Computed design of an 80-residue minibinder against an archaeal N-terminal domain-containing protein

The target is an N-terminal domain-containing protein from the archaeon Candidatus Nitrosotalea okcheonensis; the chain used may be one domain of it. The binder is a minibinder of three helices. Both the structures and the verdicts given here are computed predictions, not laboratory measurements, so whether any design really binds is unknown.

Target sequence: MTIQKALEELGNIVKLFSSQELPEMCKQVFIKNVGPSRKWSLGNRLVMLLHGTADARGYRQWQESGRYVKKGAKAFYILAPMIRHKKVVNEEGKEDDVKFPVGFIGIPVFRYEDTEGKAI
Starting design: SKEERRKEKKRLIKILNRLQKRSEEMIERAFREDPPYSEEVLREFLRSLREFFVFLYKEVIRLARGGSKEDYFRILYELF

Backbone model:
Amino acid sequence: MTIQKALEELGNIVKLFSSQELPEMCKQVFIKNVGPSRKWSLGNRLVMLLHGTADARGYRQWQESGRYVKKGAKAFYILAPMIRHKKVVNEEGKEDDVKFPVGFIGIPVFRYEDTEGKAI
Amino acid sequence: SKEERRKEKKRLIKILNRLQKRSEEMIERAFREDPPYSEEVLREFLRSLREFFVFLYKEVIRLARGGSKEDYFRILYELF
């Protein structure tokens, strides 16, 4: 997953705000969201809105909840930063652990609507 | 100058972080608390959020055209 994809998703998010359905979609994402995506960044939760769902999880996460991804369902991707840790000497001469973002990784997730199984 | 551009990017990141935090707080108030946070409050909030993301997108594009990958990468990193 590249920085270009992150820029494209930002552009798609801007377009989302022209939708007349957005207030209801926000209720679903920000009020009714009890799954792991409730802890995602604002950007990634808005990416979830772009795909018309209020609950998206990885394939394994769905299985752990008793639900299975339907045959033929397509994943969509949220963005996670790739971080490199490096020890550097700060202005005071002390060793410090500094995080360097080095890119983005796409995390495949599936919509609740594309799963079946246990009611949740 | 390099110094002025670095200060401007730092300022934009601070503004982004403040606006993201306020957006989350207003969403929680609009949806989780009963009146006065009604459908009208939600619509006003969403209009403000739209204006924020339009502004953010324009700034990211401007920084990208300036040729510095690190400038707009940091903003995207904070968003995601």
């Amino acid at each position: 997953m590249t920085i270009q994809k992150a820029l494209e998703e930002l552009g798609n998010i801007v377009k989302l705000f022209s939708s007349q359905e957005l207030p209801e979609m926000c209720k679903q994402v920000f009020i009714k969201n009890v799954g792991p995506s409730r802890k995602w960044s604002l950007g990634n939760r808005l990416v979830m809105l772009l795909h018309g769902t209020a609950d998206a999880r990885g394939y394994r996460q769905w299985q752990e909840s008793g639900r299975y991804v339907k045959k033929g369902a397509k994943a969509f991707y949220i963005l996670a930063p790739m971080i490199r840790h490096k020890k550097v000497v700060n202005e005071e001469g002390k060793e410090d652990d500094v995080k360097f973002p080095v890119g983005f990784i796409g995390i495949p997730v599936f919509r609740y609507e594309d799963t079946e199984g246990k009611a949740i | 100058s390099k110094e002025e551009r670095r200060k401007e990017k730092k300022r934009l990141i601070k503004i982004l972080n403040r606006l993201q935090k306020r957006s989350e707080e207003m969403i929680e108030r609009a949806f989780r608390e009963d009146p006065p946070y009604s459908e009208e409050v939600l619509r006003e909030f969403l209009r403000s959020l739209r204006e924020f993301f339009v502004f953010l997108y324009k700034e990211v594009i401007r920084l990208a055209r300036g040729g510095s990958k690190e400038d707009y990468f940091r903003i995207l990193y904070e968003l995601f």

The target site is largely hydrophobic. Its helices supply Leu7, Leu10, Phe17, Phe30 and Ile31, its strands add Pro101 and Phe104, and Lys27, Arg38 and Arg45 bring positive charge. In the starting model, binder helix 1 lies near target Phe30, Ile31 and Arg45, helix 2 runs along Leu10 and Phe17, and helix 3 with the C-terminal Phe80 covers Ala6, Gly43 and Phe104. This is the first best design so far.

Design 1. The mutations are E39W and V60I in helix 2 and L79V in helix 3. This design is expected to be a weaker binder, and the starting design is kept. Binder Glu39 forms a salt bridge with target Lys27, Val60 packs against Leu10, and Leu79 packs on Leu10 and Gly43 while pairing backbone to backbone with Gly43. The model places none of the replacements reliably. Tryptophan cannot supply the negative charge that faces Lys27, which may contribute.

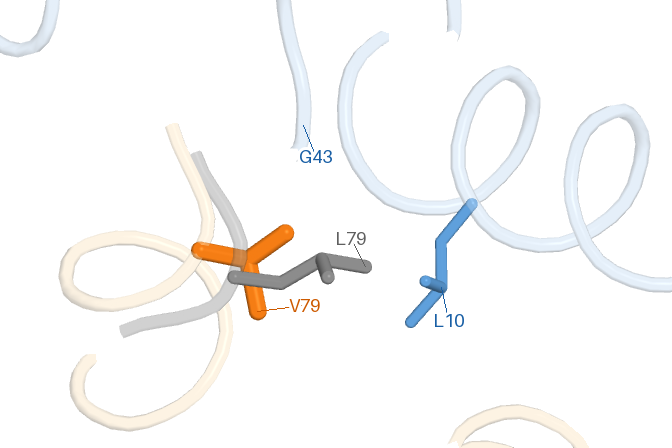
Close-up of L79V with target Leu10 and Gly43; the old side chain is gray, the new one orange and the target's residues blue. Throughout, dashed lines are the polar contacts of just the one model drawn; some don't hold up in repeat predictions, and the text doesn't count them.

Design 2. E24R and R32F change helix 1, E39D changes helix 2, and F80V changes the C-terminal loop. By the model it is less likely to bind than the starting design, which remains the best so far. Glu24 had a salt bridge with target Arg45, whereas Arg32 had no steady partner. Phe80 packed across Ala6, Ile13, Gly43, Asn44, Leu79 and Phe104. No dependable pose emerges for the variant; a likely factor is like charge, with arginine 24 facing Arg45.

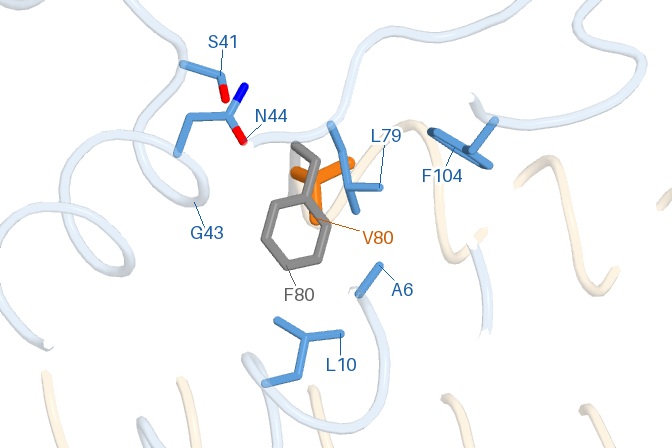
Close-up of F80V with target Ala6, Leu10, Ser41, Gly43, Asn44, Leu79 and Phe104.

Design 3. Here R50L sits in helix 2, Y77P in helix 3 and F80A in the C-terminal loop. The modelled interface deteriorates, and the starting design stays in place. Arg50 had packed on target Phe17, Tyr77 on Pro81, Ile83 and Pro101, and Phe80 in its broad hydrophobic pocket. With no trustworthy pose for the variant, the three effects cannot be separated, but proline is poorly suited to a helix and alanine fills far less space than phenylalanine.

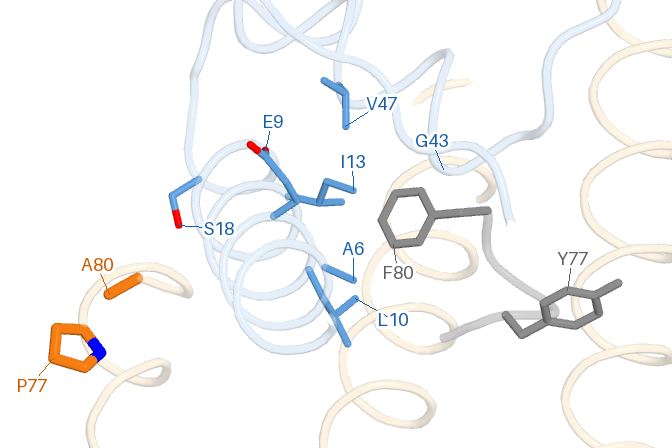
Close-up of F80A and Y77P, laid onto the earlier design's pose, with target Ala6, Glu9, Leu10, Ile13, Ser18, Gly43 and Val47.

Design 4. L42V and L56A alter helix 2, and L76R alters helix 3. The result is expected to be a weaker binder, so nothing is carried forward. Binder Leu42 packed on target Pro23, and Leu56 made only slight contact with Leu10. Leu76 was buried among Ala6, Leu7, Leu10 and Phe104. The model loses confidence in how this variant docks, plausibly because a charged arginine suits that greasy pocket badly.

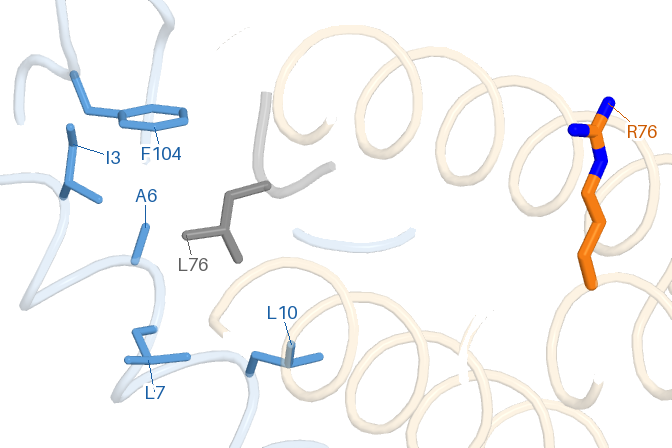
Close-up of L76R, laid onto the earlier design's pose, with target Ile3, Ala6, Leu7, Leu10 and Phe104.

Design 5. Two helix 3 mutations are made, K69E and L76M. Binding is predicted to be less likely, and the starting design is still the best so far. Lys69 only grazed target Ile3, while Leu76 packed on Ala6, Leu7, Leu10 and Phe104. Methionine is also hydrophobic, so polarity does not account for the loss at that position; the contacts leave the cause open, as neither new side chain is placed with confidence.

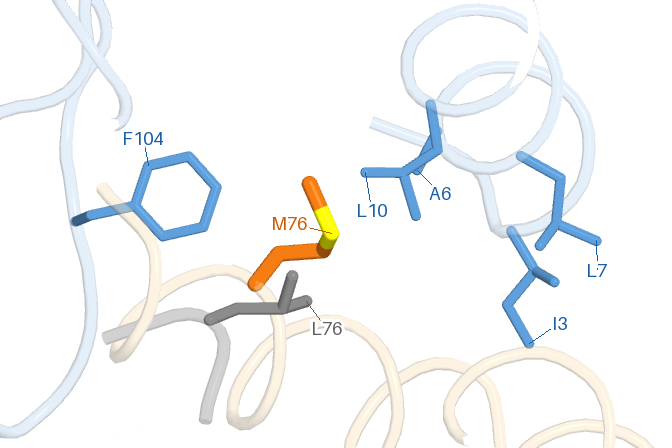
Close-up of L76M with target Ile3, Ala6, Leu7, Leu10 and Phe104.

Design 6. This one combines E24D in helix 1, L42F and R50Y in helix 2, and L76M in helix 3. Again the modelled interface is worse than that of the starting design, which is retained. The original residues had bridged target Arg45 (Glu24), packed on Pro23 (Leu42) and Phe17 (Arg50), and filled the pocket around Leu7 and Phe104 (Leu76). Aspartate keeps the charge but is shorter than glutamate. The variant's docking is too uncertain to say which mutation matters.

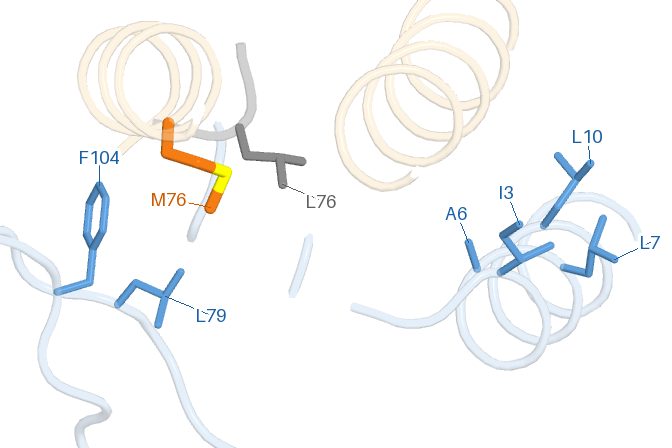
Close-up of L76M with target Ile3, Ala6, Leu7, Leu10, Leu79 and Phe104.

Design 7. R32S is in helix 1, Y57F in helix 2 and L76V in helix 3. It is expected to bind less well, and the starting design holds its place. Arg32 had no steady target contact; Tyr57 packed on target Leu10, Gly11 and Val14, and Leu76 on Ala6, Leu7, Leu10 and Phe104. Valine is smaller than leucine and may fill that pocket less fully, though the model offers no firm pose with which to check.

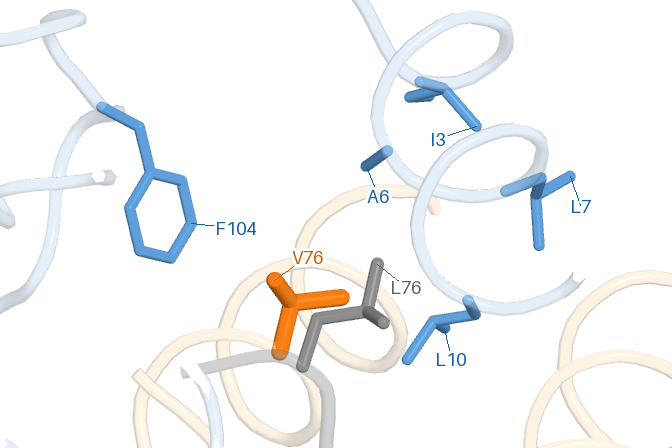
Close-up of L76V with target Ile3, Ala6, Leu7, Leu10 and Phe104.

Design 8. V41E in helix 2 joins K69E and F73L in helix 3. The model rates this a much stronger binder, and it becomes the best design so far, with all three mutations carried forward. Glu41 touches nothing steadily, as Val41 did before, and Glu69 still only brushes target Ile3. Leu73 keeps the packing on Ile3 and adds Phe104, a good match between hydrophobic side chains. Elsewhere, Gln20 gains packing on Ser41 and a hydrogen bond to the backbone of Leu42, and Ser23 reaches Phe30, while the Glu24–Arg45 salt bridge and the packing of Ile27 on Phe30 and Phe31 on Ile31 disappear. The three mutations are not separated.

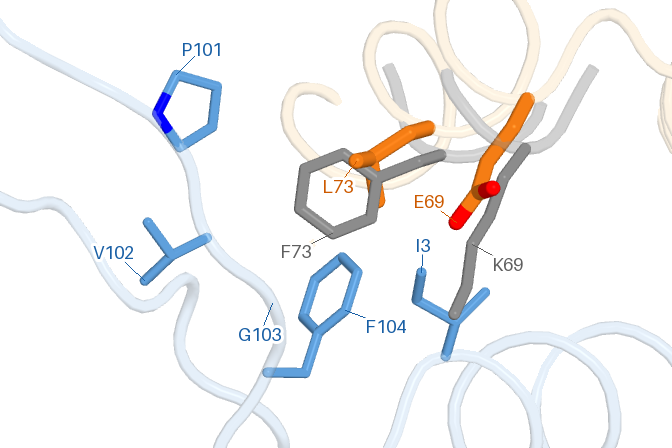
Close-up of F73L and K69E with target Ile3, Pro101, Val102, Gly103 and Phe104.

Design 9. I27F in helix 1 is paired with L76E in helix 3. Predicted binding falls sharply, so design 8 remains the best so far. In that design, binder Ile27 packs on target Ile31, and Leu76 on Leu7 and Phe104. Neither replacement settles into a believable position. Glutamate brings a charge to a hydrophobic pocket, a probable part of the problem, but the larger side chain at 27 cannot be cleared.

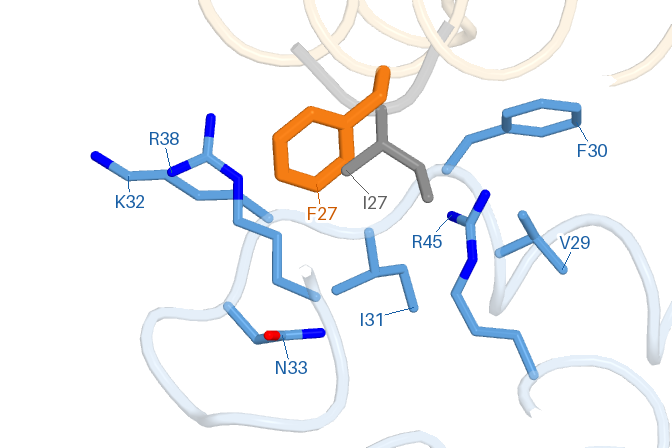
Close-up of I27F with target Val29, Phe30, Ile31, Lys32, Asn33, Arg38 and Arg45.

Design 10. K10R and M26R fall in helix 1, F45L in helix 2. The model considers it far less likely to bind, and design 8 is kept. Lys10 had no steady contact; Met26 packed on target Ile31 and Phe45 on Phe30. Arginine at 26 would set a charge against a hydrophobic isoleucine, and this may weigh against the design, whose pose is unresolved.

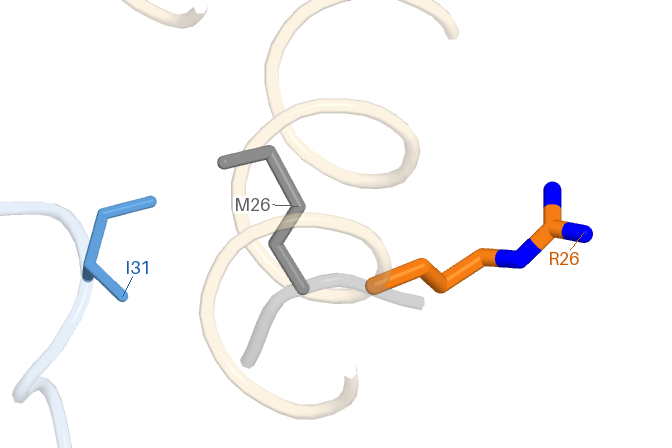
Close-up of M26R, laid onto the earlier design's pose, with target Ile31.

Design 11. Q20M and M26Y change helix 1, L56F helix 2 and L76M helix 3. A much weaker binder is predicted, leaving design 8 in front. Gln20 had packed on target Ser41 and Leu42 and hydrogen-bonded to the backbone of Leu42, which methionine's side chain is poorly equipped to replace. Met26 packed on Ile31, Leu56 on Leu10, and Leu76 on Leu7 and Phe104. With the new contacts undefined, the blame cannot be divided.

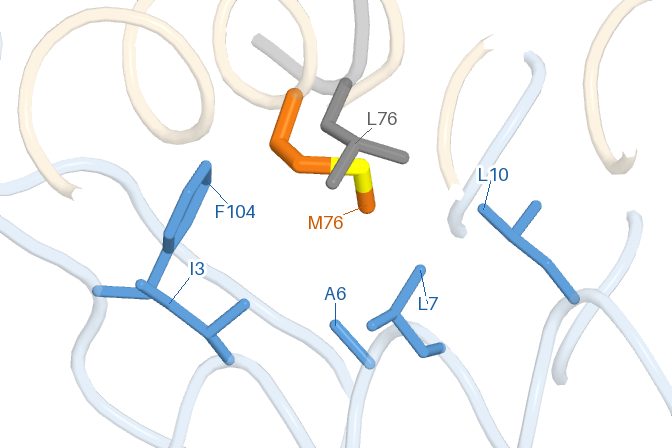
Close-up of L76M with target Ile3, Ala6, Leu7, Leu10 and Phe104.

Design 12. Both mutations, F52L and E59V, lie in helix 2. The modelled interface deteriorates badly, and design 8 stands. Yet neither Phe52 nor Glu59 had a steady target contact, so lost contacts at these positions do not explain the drop. An effect on the binder's own fold is possible but not shown.

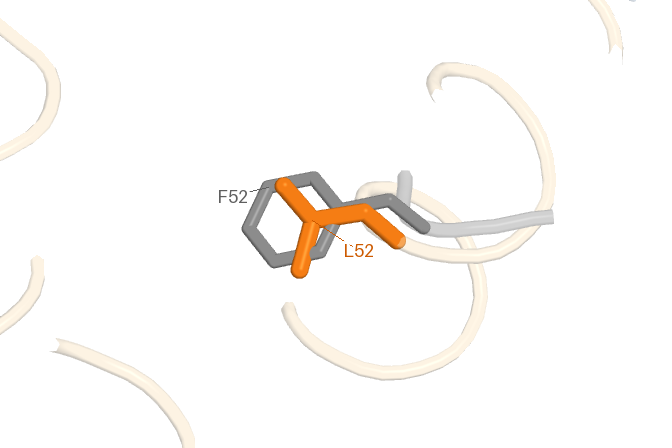
Close-up of F52L, with no target residue close enough to be drawn.

Design 13. Four helix 1 mutations come together: L16F, L19I, E24D and F31I. The design is predicted to bind far less well, and design 8 is not replaced. Binder Phe31 had packed on target Val34 and Arg38; the smaller, non-aromatic Ile31 finds no steady partner. Positions 16, 19 and 24 made only marginal contacts beforehand. Gln20, Ser23 and Met26 lose their packing on Ser41, Phe30 and Ile31, while Ile27 gains Phe30, and Ala30 and Pro36 gain Ile31. The loss at 31 is a plausible contributor, not a proven one.

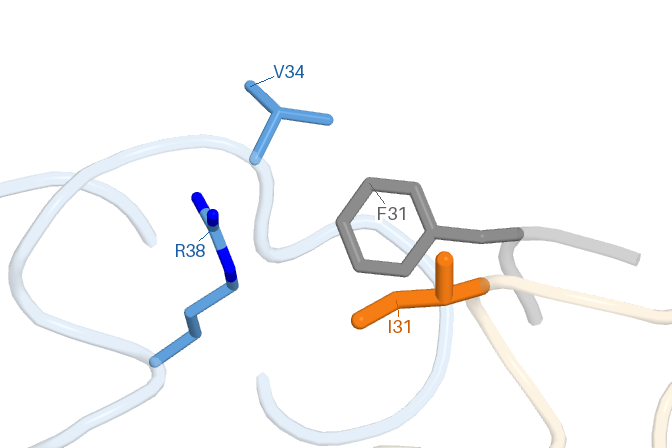
Close-up of F31I with target Val34 and Arg38.

Design 14. Y77A and L79I are both in helix 3. The model sees practically no change in binding, and design 8 is kept. Binder Tyr77 packed on target Pro81, Ile83, Pro101, Gly103 and Phe104 and hydrogen-bonded to the backbone of Val102 and Gly103; Ala77 retains only Pro81 and Pro101. Ile79 packs on Leu10 instead of Gly43 but preserves the backbone hydrogen bonds to Ser41 and Gly43. Those preserved bonds may help offset what the tyrosine gave up.

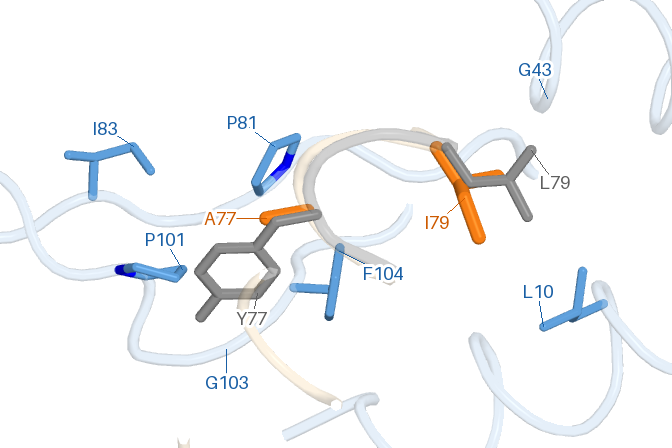
Close-up of Y77A and L79I with target Leu10, Gly43, Pro81, Ile83, Pro101, Gly103 and Phe104.

Design 15. R62L in helix 2 accompanies Y77A in helix 3. This is expected to be a stronger binder than design 8 and becomes the best design so far, carrying both mutations forward. Position 62 has no steady target contact before or after. Ala77 packs on target Pro81, Pro101 and Phe104, without the hydrogen bonds of Tyr77. The contact list, which mostly shrinks, does not explain the gain.

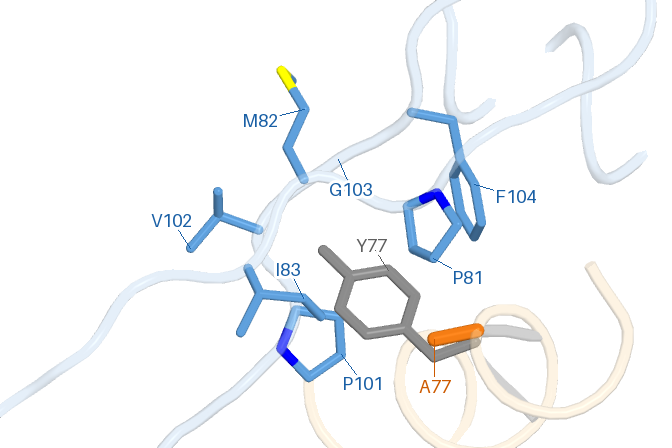
Close-up of Y77A with target Pro81, Met82, Ile83, Pro101, Val102, Gly103 and Phe104.

Design 16. A30S in helix 1, Y37P in the following loop, L56A in helix 2 and R74K in helix 3 are combined. The modelled interface improves on design 15, and all four mutations are adopted. Ser30 now packs on target Ile31 and its side chain hydrogen-bonds to that residue's backbone, which alanine's cannot do. Pro37 keeps Ile31 but drops Lys27, Ala56 touches Leu10 as lightly as Leu56 did, and Lys74 packs on Pro101. Ile27 and Phe45 gain Phe30, and Leu42 gains Ile31; some packing by Gln20, Ser23 and Ile27 is lost. The serine bond is a reasonable partial explanation, but the mutations are not tested singly.

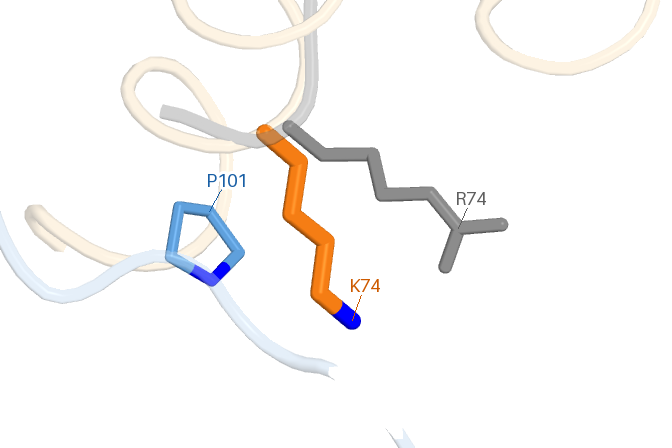
Close-up of R74K with target Pro101.

Design 16 is the overall best, and the model expects it to bind much more strongly than the starting design.

Final design: SKEERRKEKKRLIKILNRLQKRSEEMIERSFREDPPPSEEELREFLRSLREFFVFAYKEVILLARGGSEEDYLKILAELF

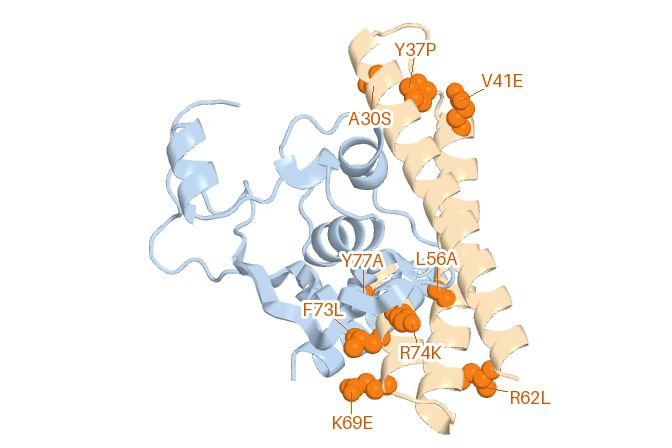
The whole final complex, with the target pale blue, the binder pale orange and the side chains that differ from the start shown as orange spheres.

What this target wants from a binder, as far as the predictions go, is a hydrophobic face with a few well-placed polar contacts. Binder Leu76, in the pocket of Ala6, Leu7 and Phe104, is best left as leucine: designs with arginine, glutamate, methionine or valine there all fare worse, though always alongside other mutations. Phe80 fills a neighboring pocket, and the designs that shrink it to valine or alanine also lose. Leucine is favored at 73, where it meets Ile3 and Phe104. Along helix 2, Leu46, Leu49, Phe53 and Tyr57 supply the hydrophobic contacts to Leu10, Phe17 and their neighbors.

Toward target Phe30 and Ile31, the predictions favor medium-sized hydrophobic residues at 26 and 27, an aromatic at 45 and a small polar serine at 30. Glu39 suits Lys27 by charge. The Glu24–Arg45 bridge seems dispensable, since design 8 improves without it. Position 77 tolerates alanine, while proline appears only in a losing design. Best avoided are charges in the Leu76 pocket, a cut-down Phe80, and the assumption that residues without target contacts, such as Phe52 and Glu59, are free to change.